# Mutating a minibinder against a Psychroflexus hemerythrin-like protein

The target was a hemerythrin-like domain-containing protein from Psychroflexus.

Target sequence: MEEHPAIESFRHEHQHGLHFCWTIQKGFQKGTDLKRMQAYAEFFYINYLEDHFQFEEEMVFPILGNENELVKKAKREHRRIKRLFFDRDNLLKSLSLLEEELYSLIRFEEHELYKAVLDHASDEQLESIENSHQTLKEEDYPDHFWE

Starting minibinder: MLPELTEQQYYLLYRLFKKIERFLDDGGDSYELDNIIYKIKWFLKDMLGLDPDFLPPFDEDDPEAYLKAFIEKFADYIEEYEDYFDDIDLDIDD

Computed backbone of the complex, before any changes:
Amino acid sequence: MEEHPAIESFRHEHQHGLHFCWTIQKGFQKGTDLKRMQAYAEFFYINYLEDHFQFEEEMVFPILGNENELVKKAKREHRRIKRLFFDRDNLLKSLSLLEEELYSLIRFEEHELYKAVLDHASDEQLESIENSHQTLKEEDYPDHFWE
Amino acid sequence: MLPELTEQQYYLLYRLFKKIERFLDDGGDSYELDNIIYKIKWFLKDMLGLDPDFLPPFDEDDPEAYLKAFIEKFADYIEEYEDYFDDIDLDIDD
């Protein structure tokens, strides 16, 4: 299985998702005010993760098709993770689940879903993704509670 | 002796404990196992500041022994707080 720049750009975006998970771990380690952590979570979702999920669903998942079981799993997890980002009823629970489930989703996508995409995609499909996808850039956030 | 934990640290311990129990009961794939082992090591070292010798060393030929060792070390701790966190731990609806 070969790597391809089109998929590698999506793997690069996952590093920002892993960084988010790490910031939540650090916030818990430090006993950080959960409202501060939630404010960053909302910023990260709105300014980064939502677009990443949308690009995957529009550019990457169609290569396998909507009936593919890996695609169905990824889409279910995207919806669940979105709900967790906006669930303020119990921040300790929702932030803990976010950190765990985003990490697990990234692992699943890189080790299973992206590998299946590379196995099934034509060169033309991968070239189309590469030409269409502009790699997302994470914006600065002023409250570095994880430091 | 285990250190005093914050409520956040207790909840993270509880969540990890339940994840381990589910894995031991139902099984899972190697990616889930790797994540659990990572979380145990992170919790011990980074959250609690404990020496690597707190648990027996991880053995690739018997990974479940490491999970069970964690369970044994924290079982009494979790029993005291399990009912409290069970009331908090709800799945998110569709």
């Amino acid at each position: 299985m070969e790597e391809h720049p089109a998929i590698e750009s999506f793997r690069h975006e996952h590093q920002h998702g892993l960084h988010f998970c790490w910031t939540i771990q650090k916030g818990f380690q430090k006993g950080t005010d959960l409202k501060r952590m939630q404010a960053y979570a909302e910023f990260f979702y709105i300014n980064y993760l939502e677009d990443h999920f949308q690009f995957e669903e529009e550019m990457v998942f169609p290569i396998l098709g909507n009936e593919n079981e890996l695609v169905k799993k990824a889409k279910r997890e995207h919806r669940r993770i979105k709900r967790l980002f906006f669930d303020r009823d119990n921040l300790l629970k929702s932030l803990s689940l976010l950190e765990e489930e985003l990490y697990s989703l990234i692992r699943f996508e890189e080790h299973e879903l992206y590998k299946a995409v590379l196995d099934h995609a034509s060169d033309e499909q991968l070239e189309s993704i590469e030409n269409s996808h502009q790699t997302l850039k994470e914006e600065d956030y002023p409250d570095h509670f994880w430091e | 002796m285990l250190p005093e934990l914050t409520e956040q640290q207790y909840y993270l311990l509880y969540r990890l404990f339940k994840k381990i129990e589910r894995f031991l009961d139902d099984g899972g794939d190697s990616y889930e196992l790797d994540n659990i082992i990572y979380k145990i090591k992170w919790f011990l070292k980074d959250m609690l500041g404990l020496d690597p010798d707190f648990l027996p060393p991880f053995d690739e030929d018997d990974p479940e022994a490491y999970l069970k060792a964690f369970i044994e070390k924290f079982a009494d701790y979790i029993e005291e707080y399990e009912d409290y966190f069970d009331d908090i731990d709800l799945d998110i609806d569709d």

Every structure and binding effect here was computed, not measured.

## 1. R15→M and K39→F

The mutant combining R15→M and K39→F was predicted to bind more weakly than the starting design, which stayed the running best. In the binder, R15 on helix 1 had formed a salt bridge with target E100, and K39 on helix 2 with target E99. Neither replacement carries a charge to pair with a glutamate, a plausible cause, but the mutant could not be placed reliably and the mutations' effects cannot be separated.

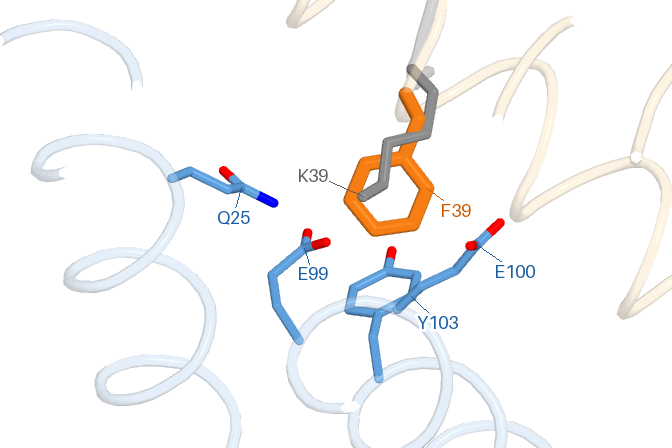
K39→F near target Q25, E99, E100 and Y103, with the old side chain in gray, the new one in orange and target residues in blue. Throughout, dashed lines are the polar contacts of just the one model drawn; the discussion ignores those that don't recur across predictions.

## 2. Y11→M

Think of Y11→M as a predicted downgrade to binding, and it was dropped. The helix 1 tyrosine had rested against target L92, K93 and S96. The mutant's pose was uncertain, but a flexible methionine may cover that patch less well than a broad ring.

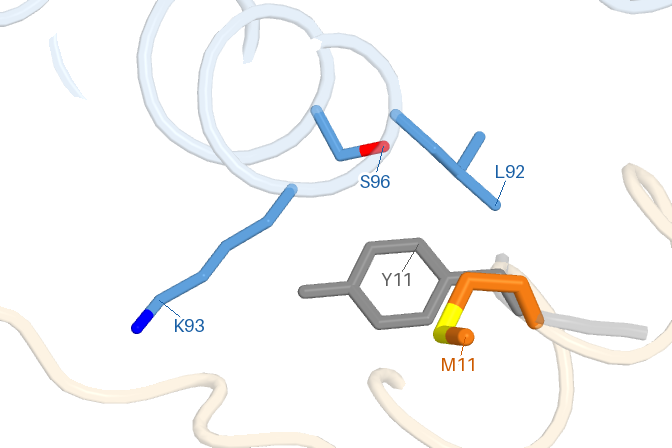
Y11→M beside target L92, K93 and S96.

## 3. D46→A

Modelled binding by the D46→A mutant resembled that of the running best, which stayed in place. D46, on helix 2, had a backbone hydrogen bond with target Q29. Such a bond need not depend on the aspartate side chain, which could explain the tolerance, though no dependable pose showed whether it survived.

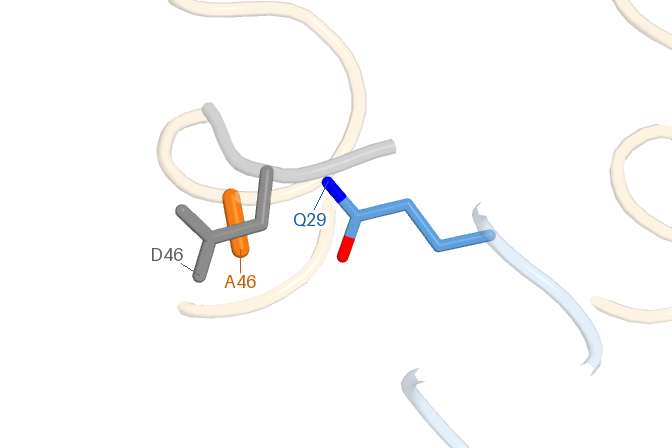
D46→A beside target Q29.

## 4. I88→G

The I88→G mutant was expected to bind on par with the running best and was not adopted. The isoleucine on helix 3 had only grazed target N90 and K93, and glycine made no lasting contact. There was apparently little to lose.

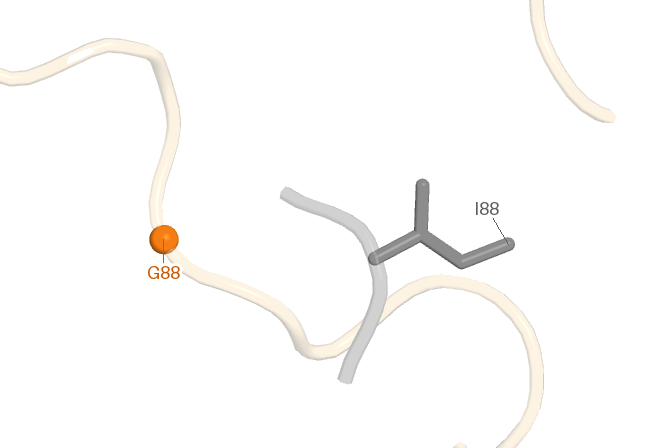
I88→G, with the old binder laid onto the new pose and no target residue close enough to draw.

## 5. I88→V

I88→V counted as a neutral mutation for predicted binding, so isoleucine stayed. Valine is one carbon shorter, and its position relative to target N90 and K93 was unresolved. Together with the glycine result, this suggested that the side chain contributed little.

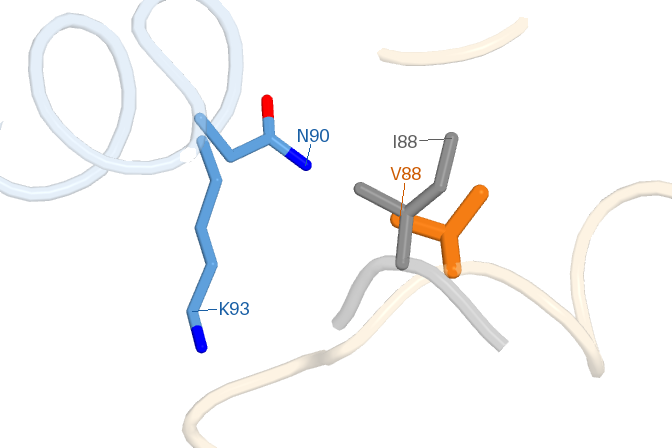
I88→V near target N90 and K93.

## 6. D29→T

Computed binding by the D29→T mutant surpassed that of the running best, and it took over. The aspartate, in a binder loop, had sat close to the equally negative target E112. Neutral threonine only brushed that glutamate, while binder Y31 gained a hydrogen bond to it. Relief of charge repulsion probably outweighed the loss of packing between binder Y11 and target S96.

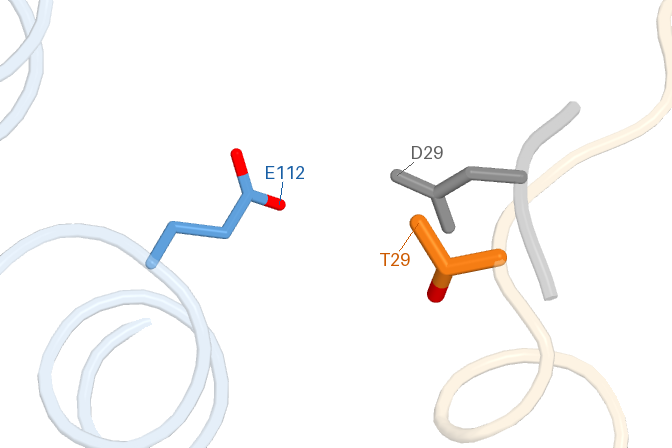
D29→T beside target E112.

## 7. Y31→Q

The Y31→Q mutant was predicted to bind more weakly than the running best and was set aside. This helix 2 tyrosine had packed against target R107, F108 and H111 while hydrogen bonding to E112. Glutamine can form hydrogen bonds but has no aromatic face, a likely shortcoming, although its placement was too uncertain to tell.

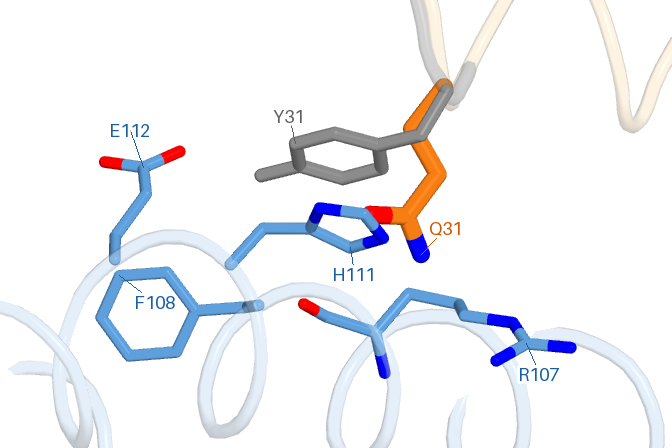
Y31→Q, laid onto the earlier design's pose, with target R107, F108, H111 and E112.

## 8. N35→H

Think of N35→H as an upgrade to modelled binding, and it joined D29→T in the running best. Both the old and the new helix 2 residue packed against target Y103, so the contacts alone did not explain the gain. A histidine ring may simply fit against tyrosine better than a small amide does.

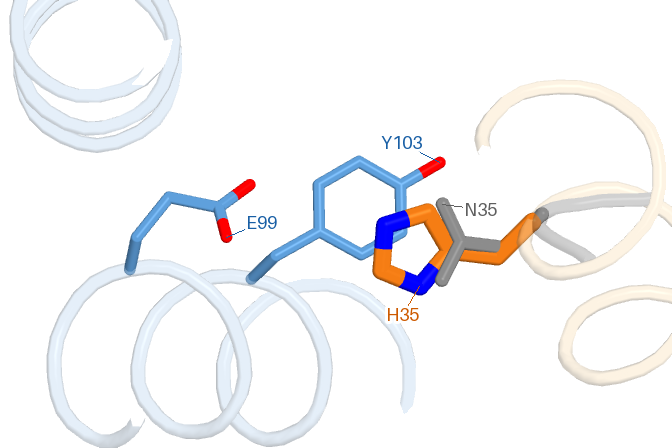
N35→H near target E99 and Y103.

## 9. K39→R

Predicted binding by the K39→R mutant trailed that of the running best by a wide margin, so lysine stayed. Arginine kept the salt bridge to target E99, and binder Y11 even regained its packing on target S96. These contacts did not account for the drop. Perhaps the bulkier guanidinium group fits poorly where lysine's slim tip sat.

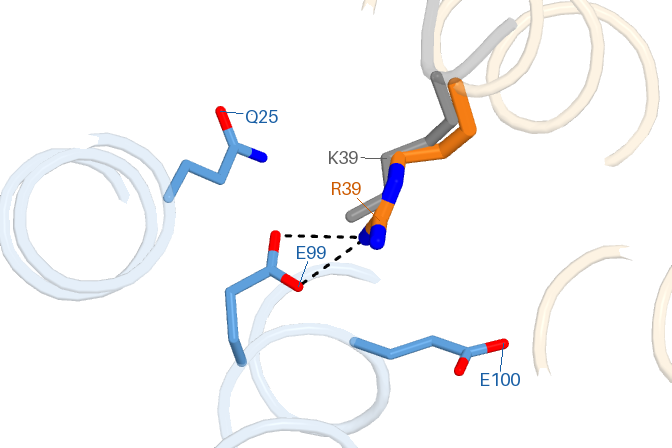
K39→R near target Q25, E99 and E100.

## 10. L12→M and M47→V

The mutant with L12→M and M47→V was expected to bind more strongly than the running best, and both mutations were carried forward. On helix 1, methionine packed against target F28 as leucine had. On helix 2, M47 had lain against target F28 and Q29, whereas the shorter valine just skimmed Q29.

Relative to the running best, binder Q8 gained packing on target F28 and G31, and binder E7 on target L92. The pair may have let helix 1 settle more snugly, but neither mutation was tested alone.

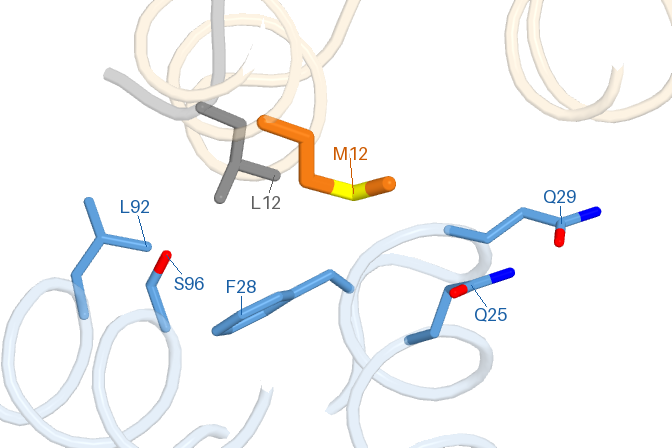
L12→M among target Q25, F28, Q29, L92 and S96.

## 11. Y38→H and K39→R

Together, Y38→H and K39→R amounted to a large downgrade in predicted binding and were discarded. On helix 2, Y38 had packed against and hydrogen bonded to target Q25, while K39 paired with target E99. No trustworthy pose emerged. Arginine had already been costly by itself, so this result said little about histidine.

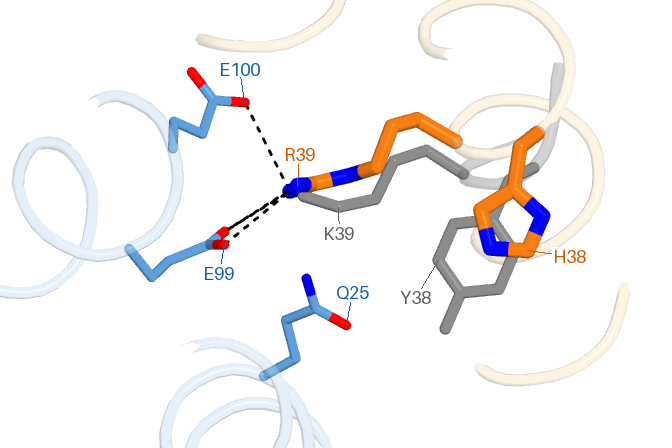
K39→R and Y38→H near target Q25, E99 and E100.

## 12. Q8→Y and D94→E

Modelled binding by the mutant with Q8→Y and D94→E fell far behind that of the running best, and neither was kept. Q8, on helix 1, had nestled among target F28, G31, L34 and L92 and hydrogen bonded to the backbone of T32. D94, at the binder's tail, had no persistent contact. A tyrosine too bulky for the glutamine's niche is the likelier culprit, though the pairing and an unreliable pose left that open.

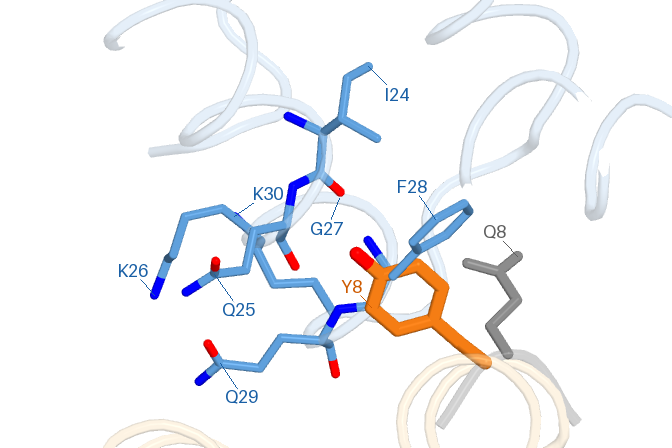
Q8→Y, laid onto the earlier design's pose, beside target I24 through K30.

## 13. R15→K and D46→P

The mutant carrying R15→K and D46→P was predicted to bind far more weakly than the running best and was dropped. Lysine lost arginine's salt bridge to target E100 and only grazed target S96 and L97. Proline retained the backbone hydrogen bond with target Q29.

Elsewhere, binder K19 and K39 formed salt bridges with E100 and binder W42 packed on target K26, while binder D93 lost its bridge to target K93. Lysine's shorter reach, proline's strain on helix 2, or both may have been responsible.

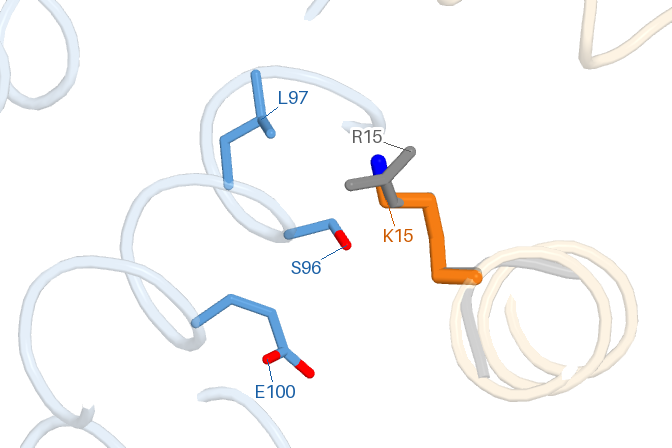
R15→K near target S96, L97 and E100.

## 14. Y31→H and D93→Q

Think of Y31→H with D93→Q as a steep downgrade to computed binding, and neither went forward. Histidine packed against and hydrogen bonded to target H111, but gave up tyrosine's contacts with target R107, F108 and E112. On helix 3, glutamine lost the aspartate's salt bridge to target K93.

A new backbone hydrogen bond between binder D94 and target R80 evidently did not compensate. Either mutation could have hurt, though the result echoed the earlier cost of replacing Y31.

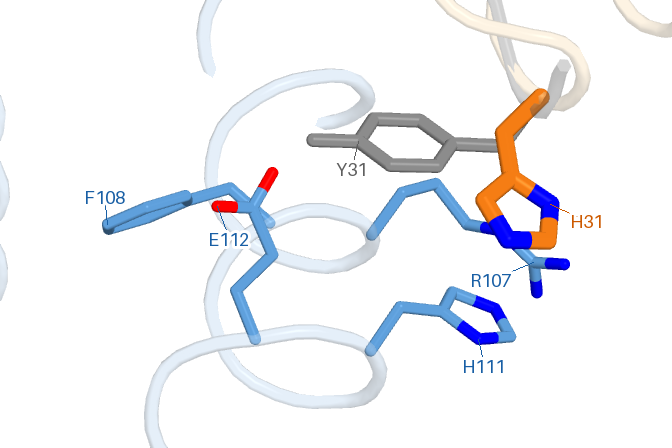
Y31→H beside target R107, F108, H111 and E112.

## 15. K39→Y

Predicted binding by the K39→Y mutant lagged far behind that of the running best, so lysine stayed again. Tyrosine cannot form lysine's salt bridge with target E99, and the mutant's pose was undetermined. Since arginine had also fared badly, this site seemed to need both a positive charge and a slender shape.

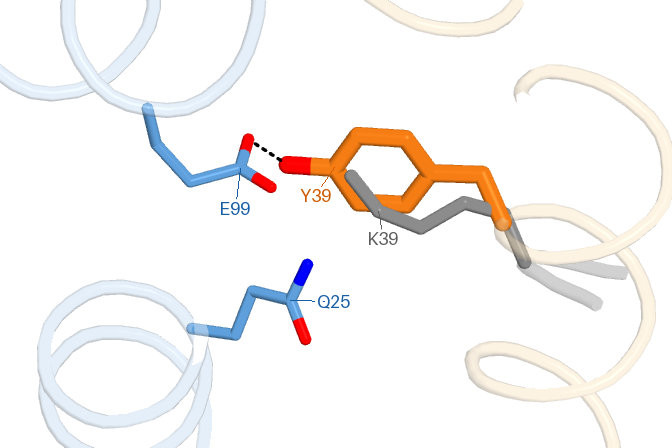
K39→Y near target Q25 and E99.

## 16. Y11→W and V47→P

The mutant with Y11→W and V47→P was expected to bind much more weakly than the running best and was not kept. Tryptophan packed on target L92, K93 and S96 as tyrosine had, adding hydrogen bonds to S96 and the L92 backbone. Proline lost valine's light touch on target Q29.

Binder M12 gained packing on Q29, and binder D46 a salt bridge with target K26. However, binder E7 and Q8 came away from L92, and binder Y38 lost its hydrogen bond to target Q25. The larger ring or a proline-distorted helix 2 may have shifted the fit.

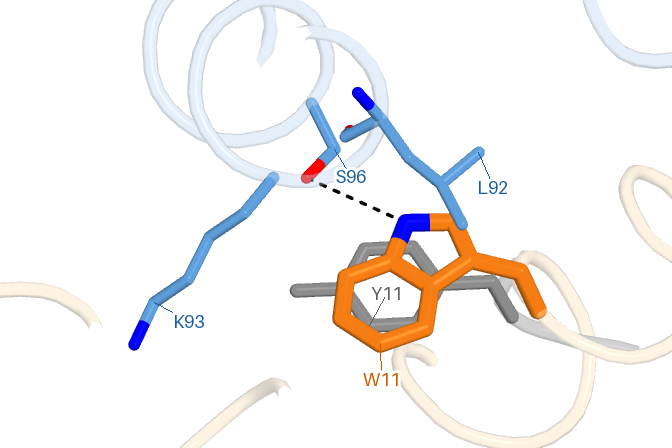
Y11→W beside target L92, K93 and S96.

## 17. Y38→H and W42→F

Y38→H with W42→F was an upgrade to predicted binding and became the running best. Both sit on helix 2. Histidine kept tyrosine's hydrogen bond to target Q25 without its packing, while phenylalanine kept tryptophan's packing on target Q25 and Q29 and added K26.

Binder H35 gained a hydrogen bond to target E99, binder V47 packed on Q29, and binder I88 formed a backbone hydrogen bond with target N90, although binder D93 lost its bridge to target K93. The smaller rings may have let helix 2 sit closer, but the credit belongs to the pair.

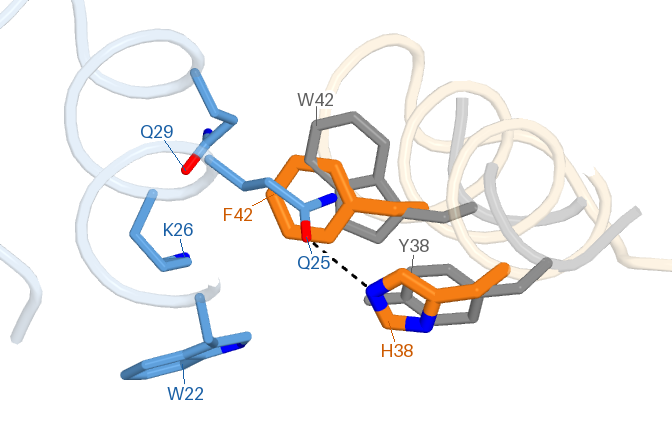
W42→F and Y38→H near target W22, Q25, K26 and Q29.

## What this target wants from a binder

The best design overall carried L12→M, D29→T, N35→H, Y38→H, W42→F and M47→V. Its modelled interface was confident, and it was predicted to bind far better than the starting design.

Final sequence: MLPELTEQQYYMLYRLFKKIERFLDDGGTSYELDHIIHKIKFFLKDVLGLDPDFLPPFDEDDPEAYLKAFIEKFADYIEEYEDYFDDIDLDIDD

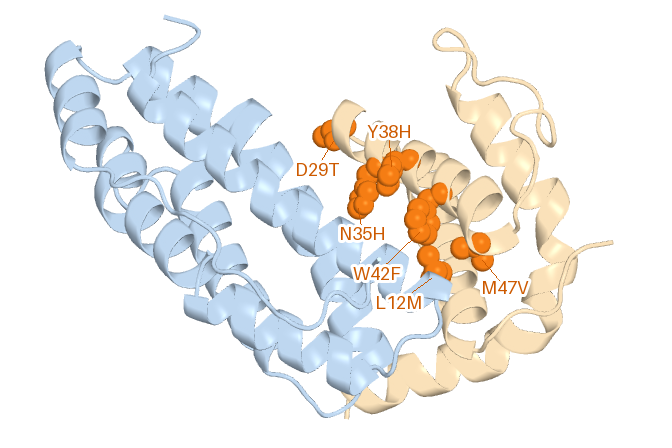
The whole final complex, with the target in pale blue, the binder in pale orange and side chains that differ from the start as orange spheres.

On binder helix 1, the predictions favor glutamine at 8 beside target F28 and T32, tyrosine at 11 over target L92, K93 and S96, a hydrophobic residue at 12 against F28, and arginine at 15 for target E100. Apart from Y11, these preferences rest on contacts and paired mutations.

On helix 2, they favor tyrosine at 31 across target R107, F108, H111 and E112, histidine at 35 against target Y103, and, most clearly, lysine at 39 for target E99. Along target Q25, K26 and Q29, they favor the compact H38 and F42 as a pair, and V47 alongside M12. Binder helix 3 met target N90 and K93, but position 88 tolerated smaller side chains, as did position 46 on helix 2.

The predictions argue against a negative charge at binder position 29 near target E112, against giving up the tyrosines at 11 and 31, and against bulkier residues at 39, even positive ones. Prolines at 46 and 47 and tyrosine at 8 are also suspect, though each appeared only alongside another mutation.